The target is the initiator binding domain-containing protein of Trichomonas vaginalis.

Target sequence: MTKYISVNKYMSGLKEELDPFTYLNVYFYHFEKSSFSKVWNIEPVKFAIVTKNGAKFKDLDIEGLLTVKESFDRRFSNLKEGKAYKLVIPYEPKKTDDYEYYESKVVEVQGKLGKKILESKPVFTPKEEENIDIDPEMF

Starting minibinder sequence: SERYERLLDELVRRYREAGGSAAARAEFIDIAIELIARSEDEDDLKAVLDFAVRLRKALDELEAQ

Folding the sequences together gives this model.
Amino acid sequence: MTKYISVNKYMSGLKEELDPFTYLNVYFYHFEKSSFSKVWNIEPVKFAIVTKNGAKFKDLDIEGLLTVKESFDRRFSNLKEGKAYKLVIPYEPKKTDDYEYYESKVVEVQGKLGKKILESKPVFTPKEEENIDIDPEMF
Amino acid sequence: SERYERLLDELVRRYREAGGSAAARAEFIDIAIELIARSEDEDDLKAVLDFAVRLRKALDELEAQ
């Protein structure tokens, strides 16, 4: 069974003193729950960790797909399949009166980096699901 | 690169002038995030990520004083 991992939950679970930024090469595909919203699944291709000594690129060690619910963050509303994107996940959260959240930034990547991302294969491709209940806490 | 070194020096100076306020810190971190988001070259991305790490370290050190 494909494991789905909230971007926000993943960031809050990191416990190493790593940089304020996580960089993911992303391949986006669409998986839609039947009733309420579109859910974009993120297939990370490469994971960059910035340390005290500079940026390090490392292989992905996540066994699952990162998830973002489109209705919670308009930055994901214009994604297109087959294009390279960079998902930047800040180390420091932003705060509202009631809670903290990690505001990710998603931008299309062109040029040499974009080409390299598109040449990398996704770690896995989930099956089209017949009936999945998506827990709201996954977002 | 020389550009990111000069920017680091300028933002640290501005942070001191702002009294180390939380608003200034948030603004300067947002600048780093935007530069990372705009980068489309691996060498530039490495330089801007190094800049972001150095910025956080410098701000943390100034707050500890």

All structures and binding outcomes described here are computed predictions, not measurements.

## Mutant 1: Ala32Ile

Ala32Ile makes the binder less likely to bind, by the model. Ala32, in helix 2, has no stable contact with the target, and the mutant cannot be placed reliably. No lost contact explains this, although the larger, branched side chain may disturb the binder's own packing. The starting design remains the template, the best design so far.

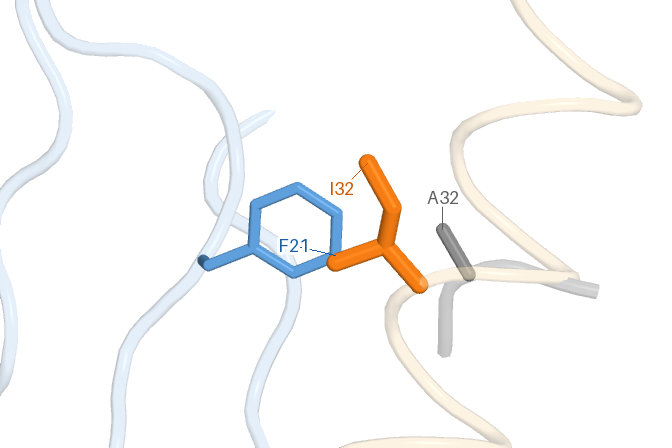
Ala32Ile near target Phe21, with the old side chain in gray, the new one in orange and target residues in blue. In every panel, a dashed line is a polar contact in that particular model; only those that persist from model to model count as bonds in the text.

## Mutant 2: Arg38Gln + Glu42Arg + Leu45Glu

With Arg38Gln + Glu42Arg + Leu45Glu, predicted binding is less likely, and no dependable pose emerges. In the template, Glu42 in helix 3 forms a salt bridge with target Lys116, while Arg38 and Leu45 only graze target Lys86. Arginine at 42 would face a like charge, but its effect cannot be separated from the others.

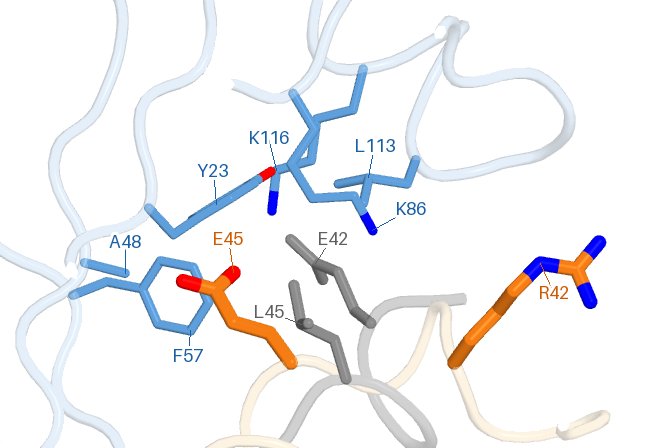
Glu42Arg and Leu45Glu laid onto the template's pose, with target Tyr23, Phe57, Lys86, Leu113 and Lys116.

## Mutant 3: Glu40Gln + Glu42Lys + Arg56Tyr

The model rates Glu40Gln + Glu42Lys + Arg56Tyr less likely to bind and leaves its position uncertain. The template's loop residue Glu40 rests against target Gln110, and its Glu42 and Arg56 pair with target Lys116 and Glu92, respectively. Neither lysine at 42 nor tyrosine at 56 can keep these salt bridges, a plausible cause of the decline.

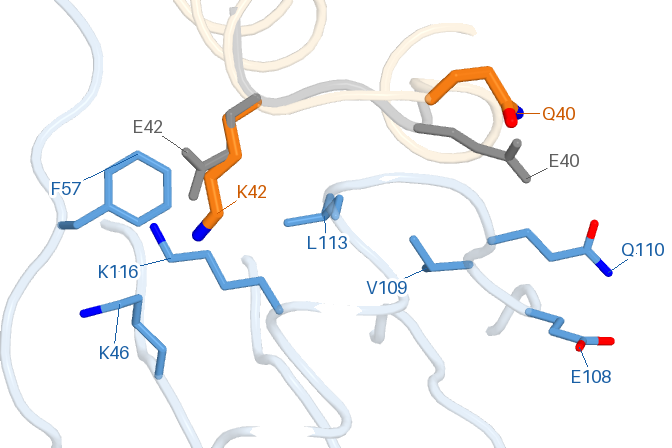
Glu40Gln and Glu42Lys laid onto the template's pose, with target Phe57, Glu108, Val109, Gln110 and Lys116.

## Mutant 4: Ile29Phe + Ile36Val + Asp50Glu

Ile29Phe + Ile36Val + Asp50Glu is about as likely to bind as the template, by the model. In helix 2, Phe29 packs against target Phe21, whereas Ile29 only brushed target Glu92. Val36 keeps isoleucine's contacts with target Lys86 and Val88, and position 50 stays at the margin. Gains and losses elsewhere may offset each other, and the template is unchanged.

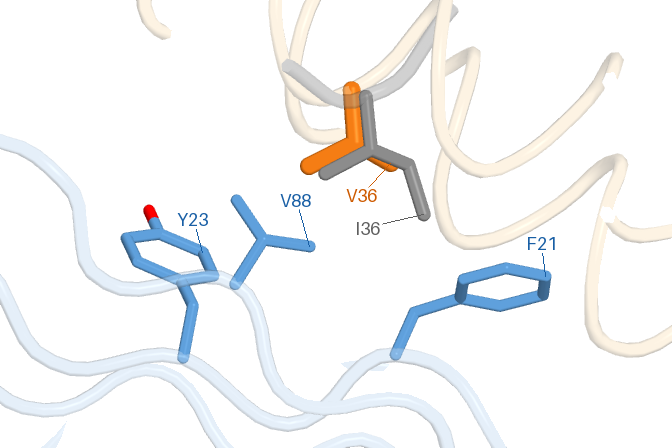
Ile36Val with target Phe21, Tyr23 and Val88.

## Mutant 5: Glu42Asp + Leu45Trp + Lys46Asn

Glu42Asp + Leu45Trp + Lys46Asn, all in helix 3, lowers the modelled likelihood of binding and yields no trustworthy pose. Aspartate shortens the acid that reaches target Lys116. Tryptophan adds bulk where Leu45 lightly met target Lys86 and Leu113, while binder Lys46 had no lasting contact. Reach or crowding could be responsible.

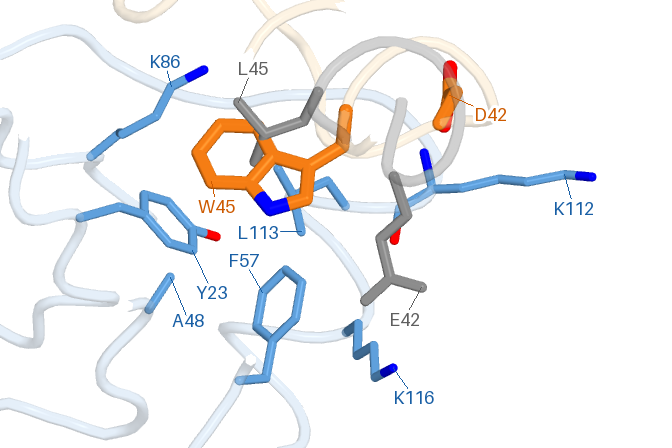
Leu45Trp and Glu42Asp laid onto the template's pose, with target Tyr23, Phe57, Lys86, Leu113 and Lys116.

## Mutant 6: Ile36Val + Glu40Gln + Val48Ala

Ile36Val + Glu40Gln + Val48Ala is more likely to bind, by the model, and becomes the template. Where Glu40 only packed against target Gln110, Gln40 also hydrogen-bonds to its backbone and contacts target Val109. An amide can donate a hydrogen bond to a backbone carbonyl, which a carboxylate cannot. Val36 preserves the earlier contacts, and binder position 48 stays off the interface. Binder Ile29, Lys46 and Leu49 also gain aromatic partners, so no single substitution can be credited.

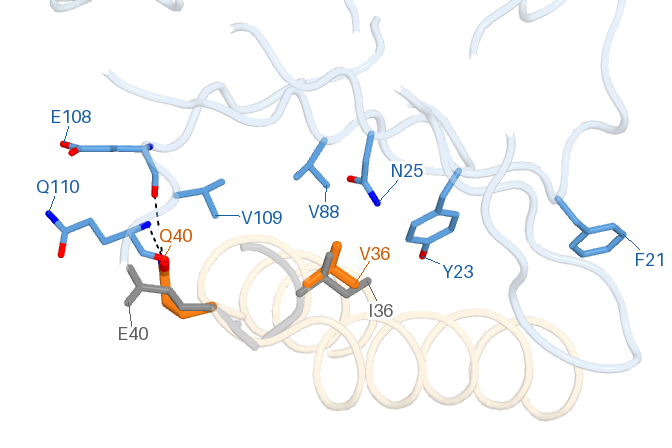
Glu40Gln and Ile36Val with target Tyr23, Val88, Glu108, Val109 and Gln110.

## Mutant 7: Ser39Pro

Ser39Pro leaves the binder far less likely to bind in the prediction. Ser39, in the loop between helices 2 and 3, hydrogen-bonds to target Lys86 through both backbone and side chain, and the mutant has no well-defined pose. Proline removes the hydroxyl and restricts the backbone, probably distorting this anchor.

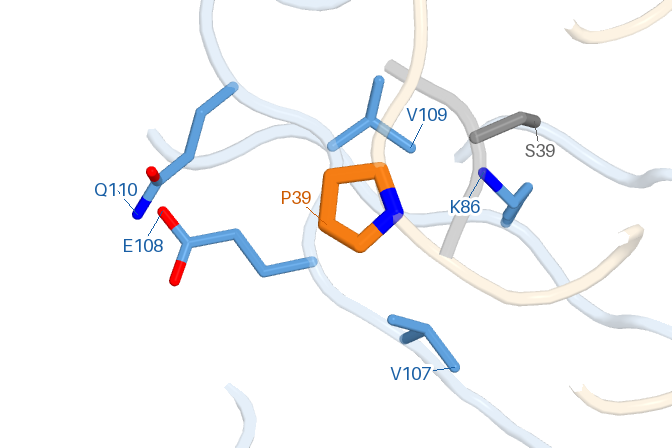
Ser39Pro laid onto the template's pose, with target Lys86 and Val107 through Gln110.

## Mutant 8: Asp50Val

By the model, Asp50Val is more likely to bind, and it is carried forward. Asp50 in helix 3 hardly reaches target Gly54 and Ala55, whereas valine packs against both. These small residues offer no charged partner, so a compact nonpolar group probably suits them better than aspartate or the glutamate of mutant 4.

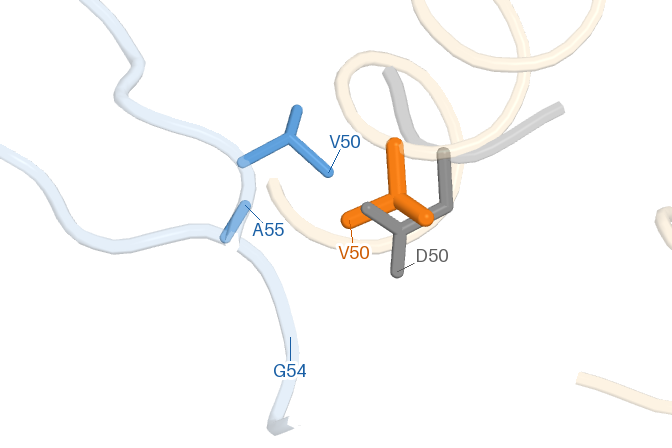
Asp50Val with target Val50, Gly54 and Ala55.

## Mutant 9: Glu42Asp

On its own, Glu42Asp makes predicted binding less likely, so glutamate stays. Asp42 retains the salt bridge to target Lys116 but loses the packing against target Phe57, and binder Gln40 loses a hydrogen bond to the backbone of target Glu108. Charge alone appears insufficient here, with glutamate's extra methylene supplying useful reach.

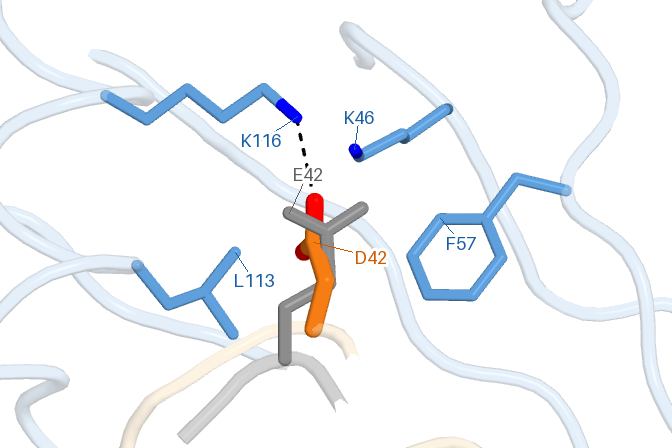
Glu42Asp with target Lys46, Phe57, Leu113 and Lys116.

## Mutant 10: Leu49Met

Leu49Met raises the computed likelihood of binding and gives the next template. Leu49 in helix 3 contacts target Leu24, Val26, Ala48 and Phe57, while methionine settles against target Ala48, Ile49 and Val50. Both surfaces are hydrophobic, so the gain may reflect a better fit rather than new chemistry.

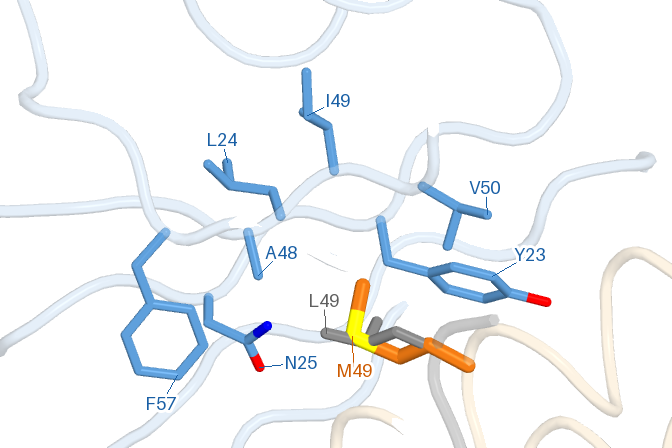
Leu49Met with target Leu24, Ala48, Ile49, Val50 and Phe57.

## Mutant 11: Ala37Met

The Ala37Met mutant is less likely to bind, by the model. Met37 in helix 2 keeps alanine's backbone hydrogen bond to target Lys86 and adds packing against target Val88, Lys105 and Val107. However, binder Ile33 and Glu34 lose their packing and salt bridge, respectively, with target Lys105. The larger side chain seems to displace more useful interactions than it adds.

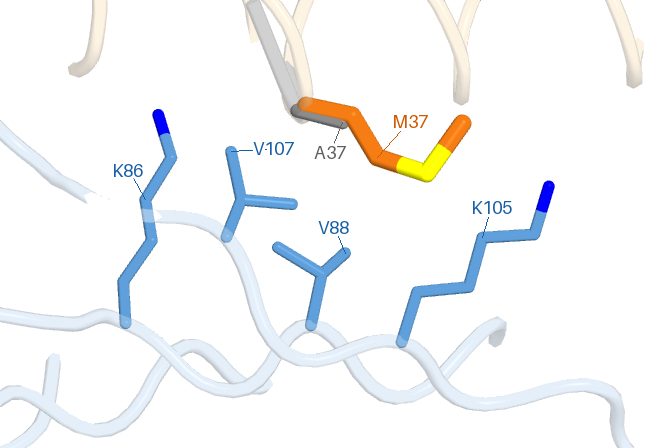
Ala37Met with target Lys86, Val88, Lys105 and Val107.

## Mutant 12: Glu42Tyr

For Glu42Tyr, the model finds binding less likely. Tyrosine keeps the contact with target Phe57 and adds one with Leu113, but gives up the salt bridge to Lys116. Together with Glu42Asp, this suggests that the position needs both negative charge and enough length to pack.

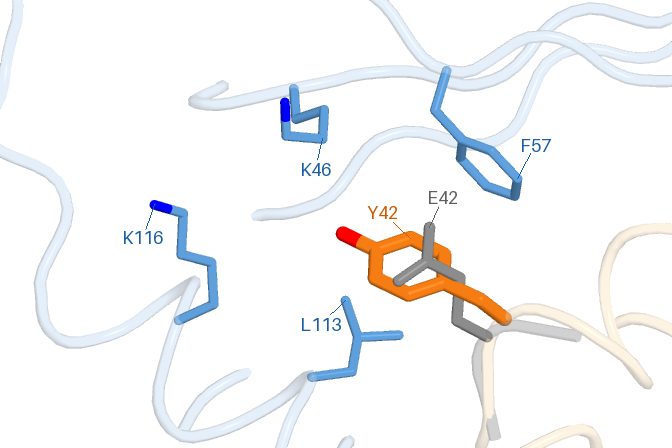
Glu42Tyr with target Lys46, Phe57, Leu113 and Lys116.

## Mutant 13: Ile33Asp

Ile33Asp is predicted to be far less likely to bind. Ile33 in helix 2 lies against target Pro90 and Lys105, whereas aspartate contacts and hydrogen-bonds to target Tyr23. The binder shifts, losing the salt bridges from its Arg25 and Asp30 to target Glu92 and Lys94. A short, charged side chain probably covers the proline and the lysine's hydrocarbon stem poorly.

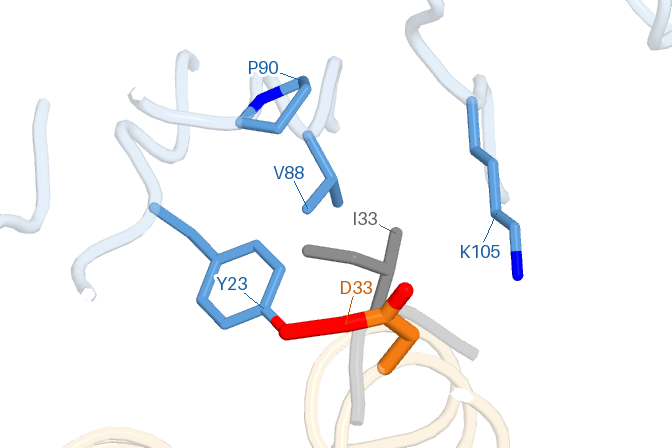
Ile33Asp with target Tyr23, Val88, Pro90 and Lys105.

## Mutant 14: Ile33His + Arg38Gln + Met49Ile

With Ile33His + Arg38Gln + Met49Ile, the binder is more likely to bind, by the model, and all three enter the template. His33 hydrogen-bonds to and packs against target Tyr23 while keeping isoleucine's contacts with Pro90 and Lys105, a combination that aspartate lacks. Binder Ile49 retains target Val50 and exchanges methionine's other partners for Tyr23, Thr51 and Lys52. Gln38, like the arginine before it, stays peripheral.

The pose also moves. The same Arg25 and Asp30 salt bridges are lost as in mutant 13, but binder Asp30 now pairs with target Lys105, despite the like charge of nearby Glu103, and binder Glu34 pairs with target Arg75. The individual contributions remain unresolved.

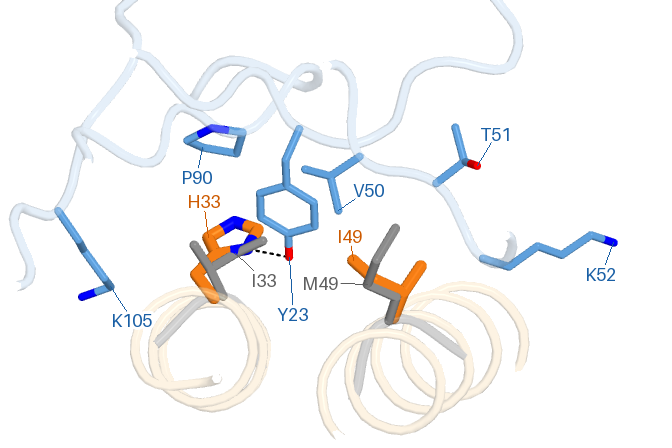
Met49Ile and Ile33His, with the old binder laid onto the new pose, beside target Tyr23, Val50, Thr51, Lys52, Pro90 and Lys105.

## Mutant 15: Ala26Ser

Ala26Ser makes modelled binding far less likely. Neither side chain at this helix 2 position holds a contact with the target, yet the binder moves. Its Arg25 and Asp30 return to target Glu92 and Lys94, while the pairing of Asp30 with target Lys105 and the packing of His33 against target Tyr23 disappear. Serine favors helices less than alanine does, but the contacts do not explain the shift.

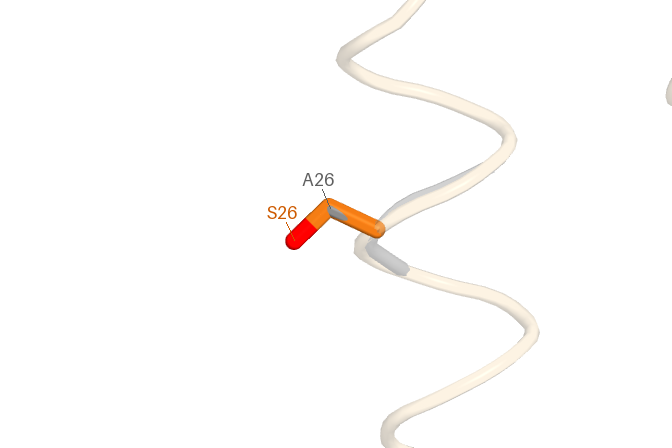
Ala26Ser, with the old binder laid onto the new pose and no target residue close enough to be drawn.

## Mutant 16: Ala37Glu + Gln40Glu + Ile49Leu

The model judges Ala37Glu + Gln40Glu + Ile49Leu far less likely to bind and cannot settle on a pose. Glu37 puts bulk and charge where alanine fits against target Val88 and Lys105. Glu40 lacks the amide with which glutamine bonds to the backbone of target Glu108 and Gln110, and leucine reshapes the side chain facing target Tyr23 and Val50. Any of these could contribute.

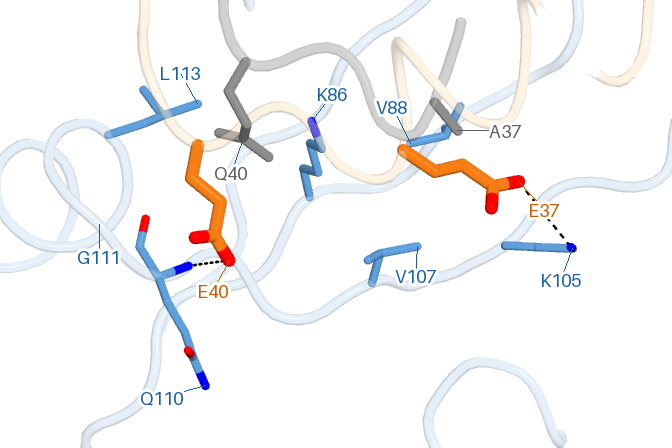
Ala37Glu and Gln40Glu with target Lys86, Val88, Lys105, Val107 and Gln110.

## Final design and target preferences

The best design is mutant 14, which carries Ile33His + Ile36Val + Arg38Gln + Glu40Gln + Val48Ala + Leu49Ile + Asp50Val relative to the start. By the model, it is far more likely to bind than the starting design, and its interface is predicted with confidence.

Final sequence: SERYERLLDELVRRYREAGGSAAARAEFIDIAHELVAQSQDEDDLKAAIVFAVRLRKALDELEAQ

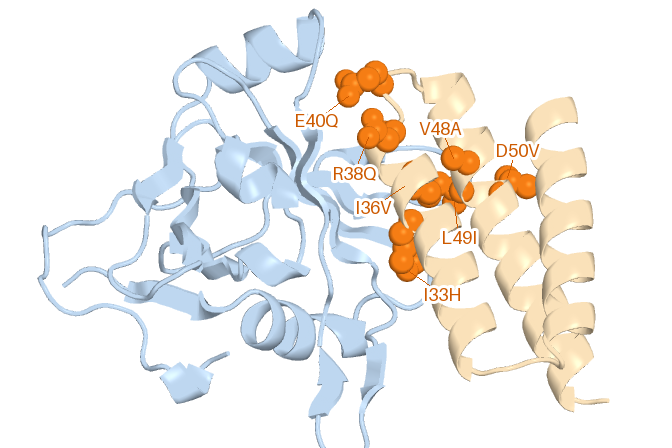
The final complex, with the target in pale blue, the binder in pale orange and side chains that differ from the start as orange spheres.

The predictions favor a binder that covers target Tyr23, Val50, Val88 and Pro90 with closely fitting side chains. These are a ring that can both pack and hydrogen-bond at binder position 33, alanine at 37, and nonpolar residues at 36, 45 and 49. In the loop, Ser39 anchors to target Lys86, and an amide at 40 suits the backbone of target Glu108 and Gln110. Binder Asp30 and Glu34 complement target Lys105, with Glu34 also reaching Arg75, and binder Arg56 pairs with target Glu92. Glutamate at 42 and valine at 50 are favored in the earlier pose, although neither is a main contact in the final one. Support for His33, Val36, Gln40 and Ile49 comes only from combined substitutions.

The predictions disfavor aspartate at binder position 33, larger side chains at 37, proline at 39 and every tested replacement of Glu42. They also favor keeping alanine at 26 and 32, even though neither makes a stable contact with the target.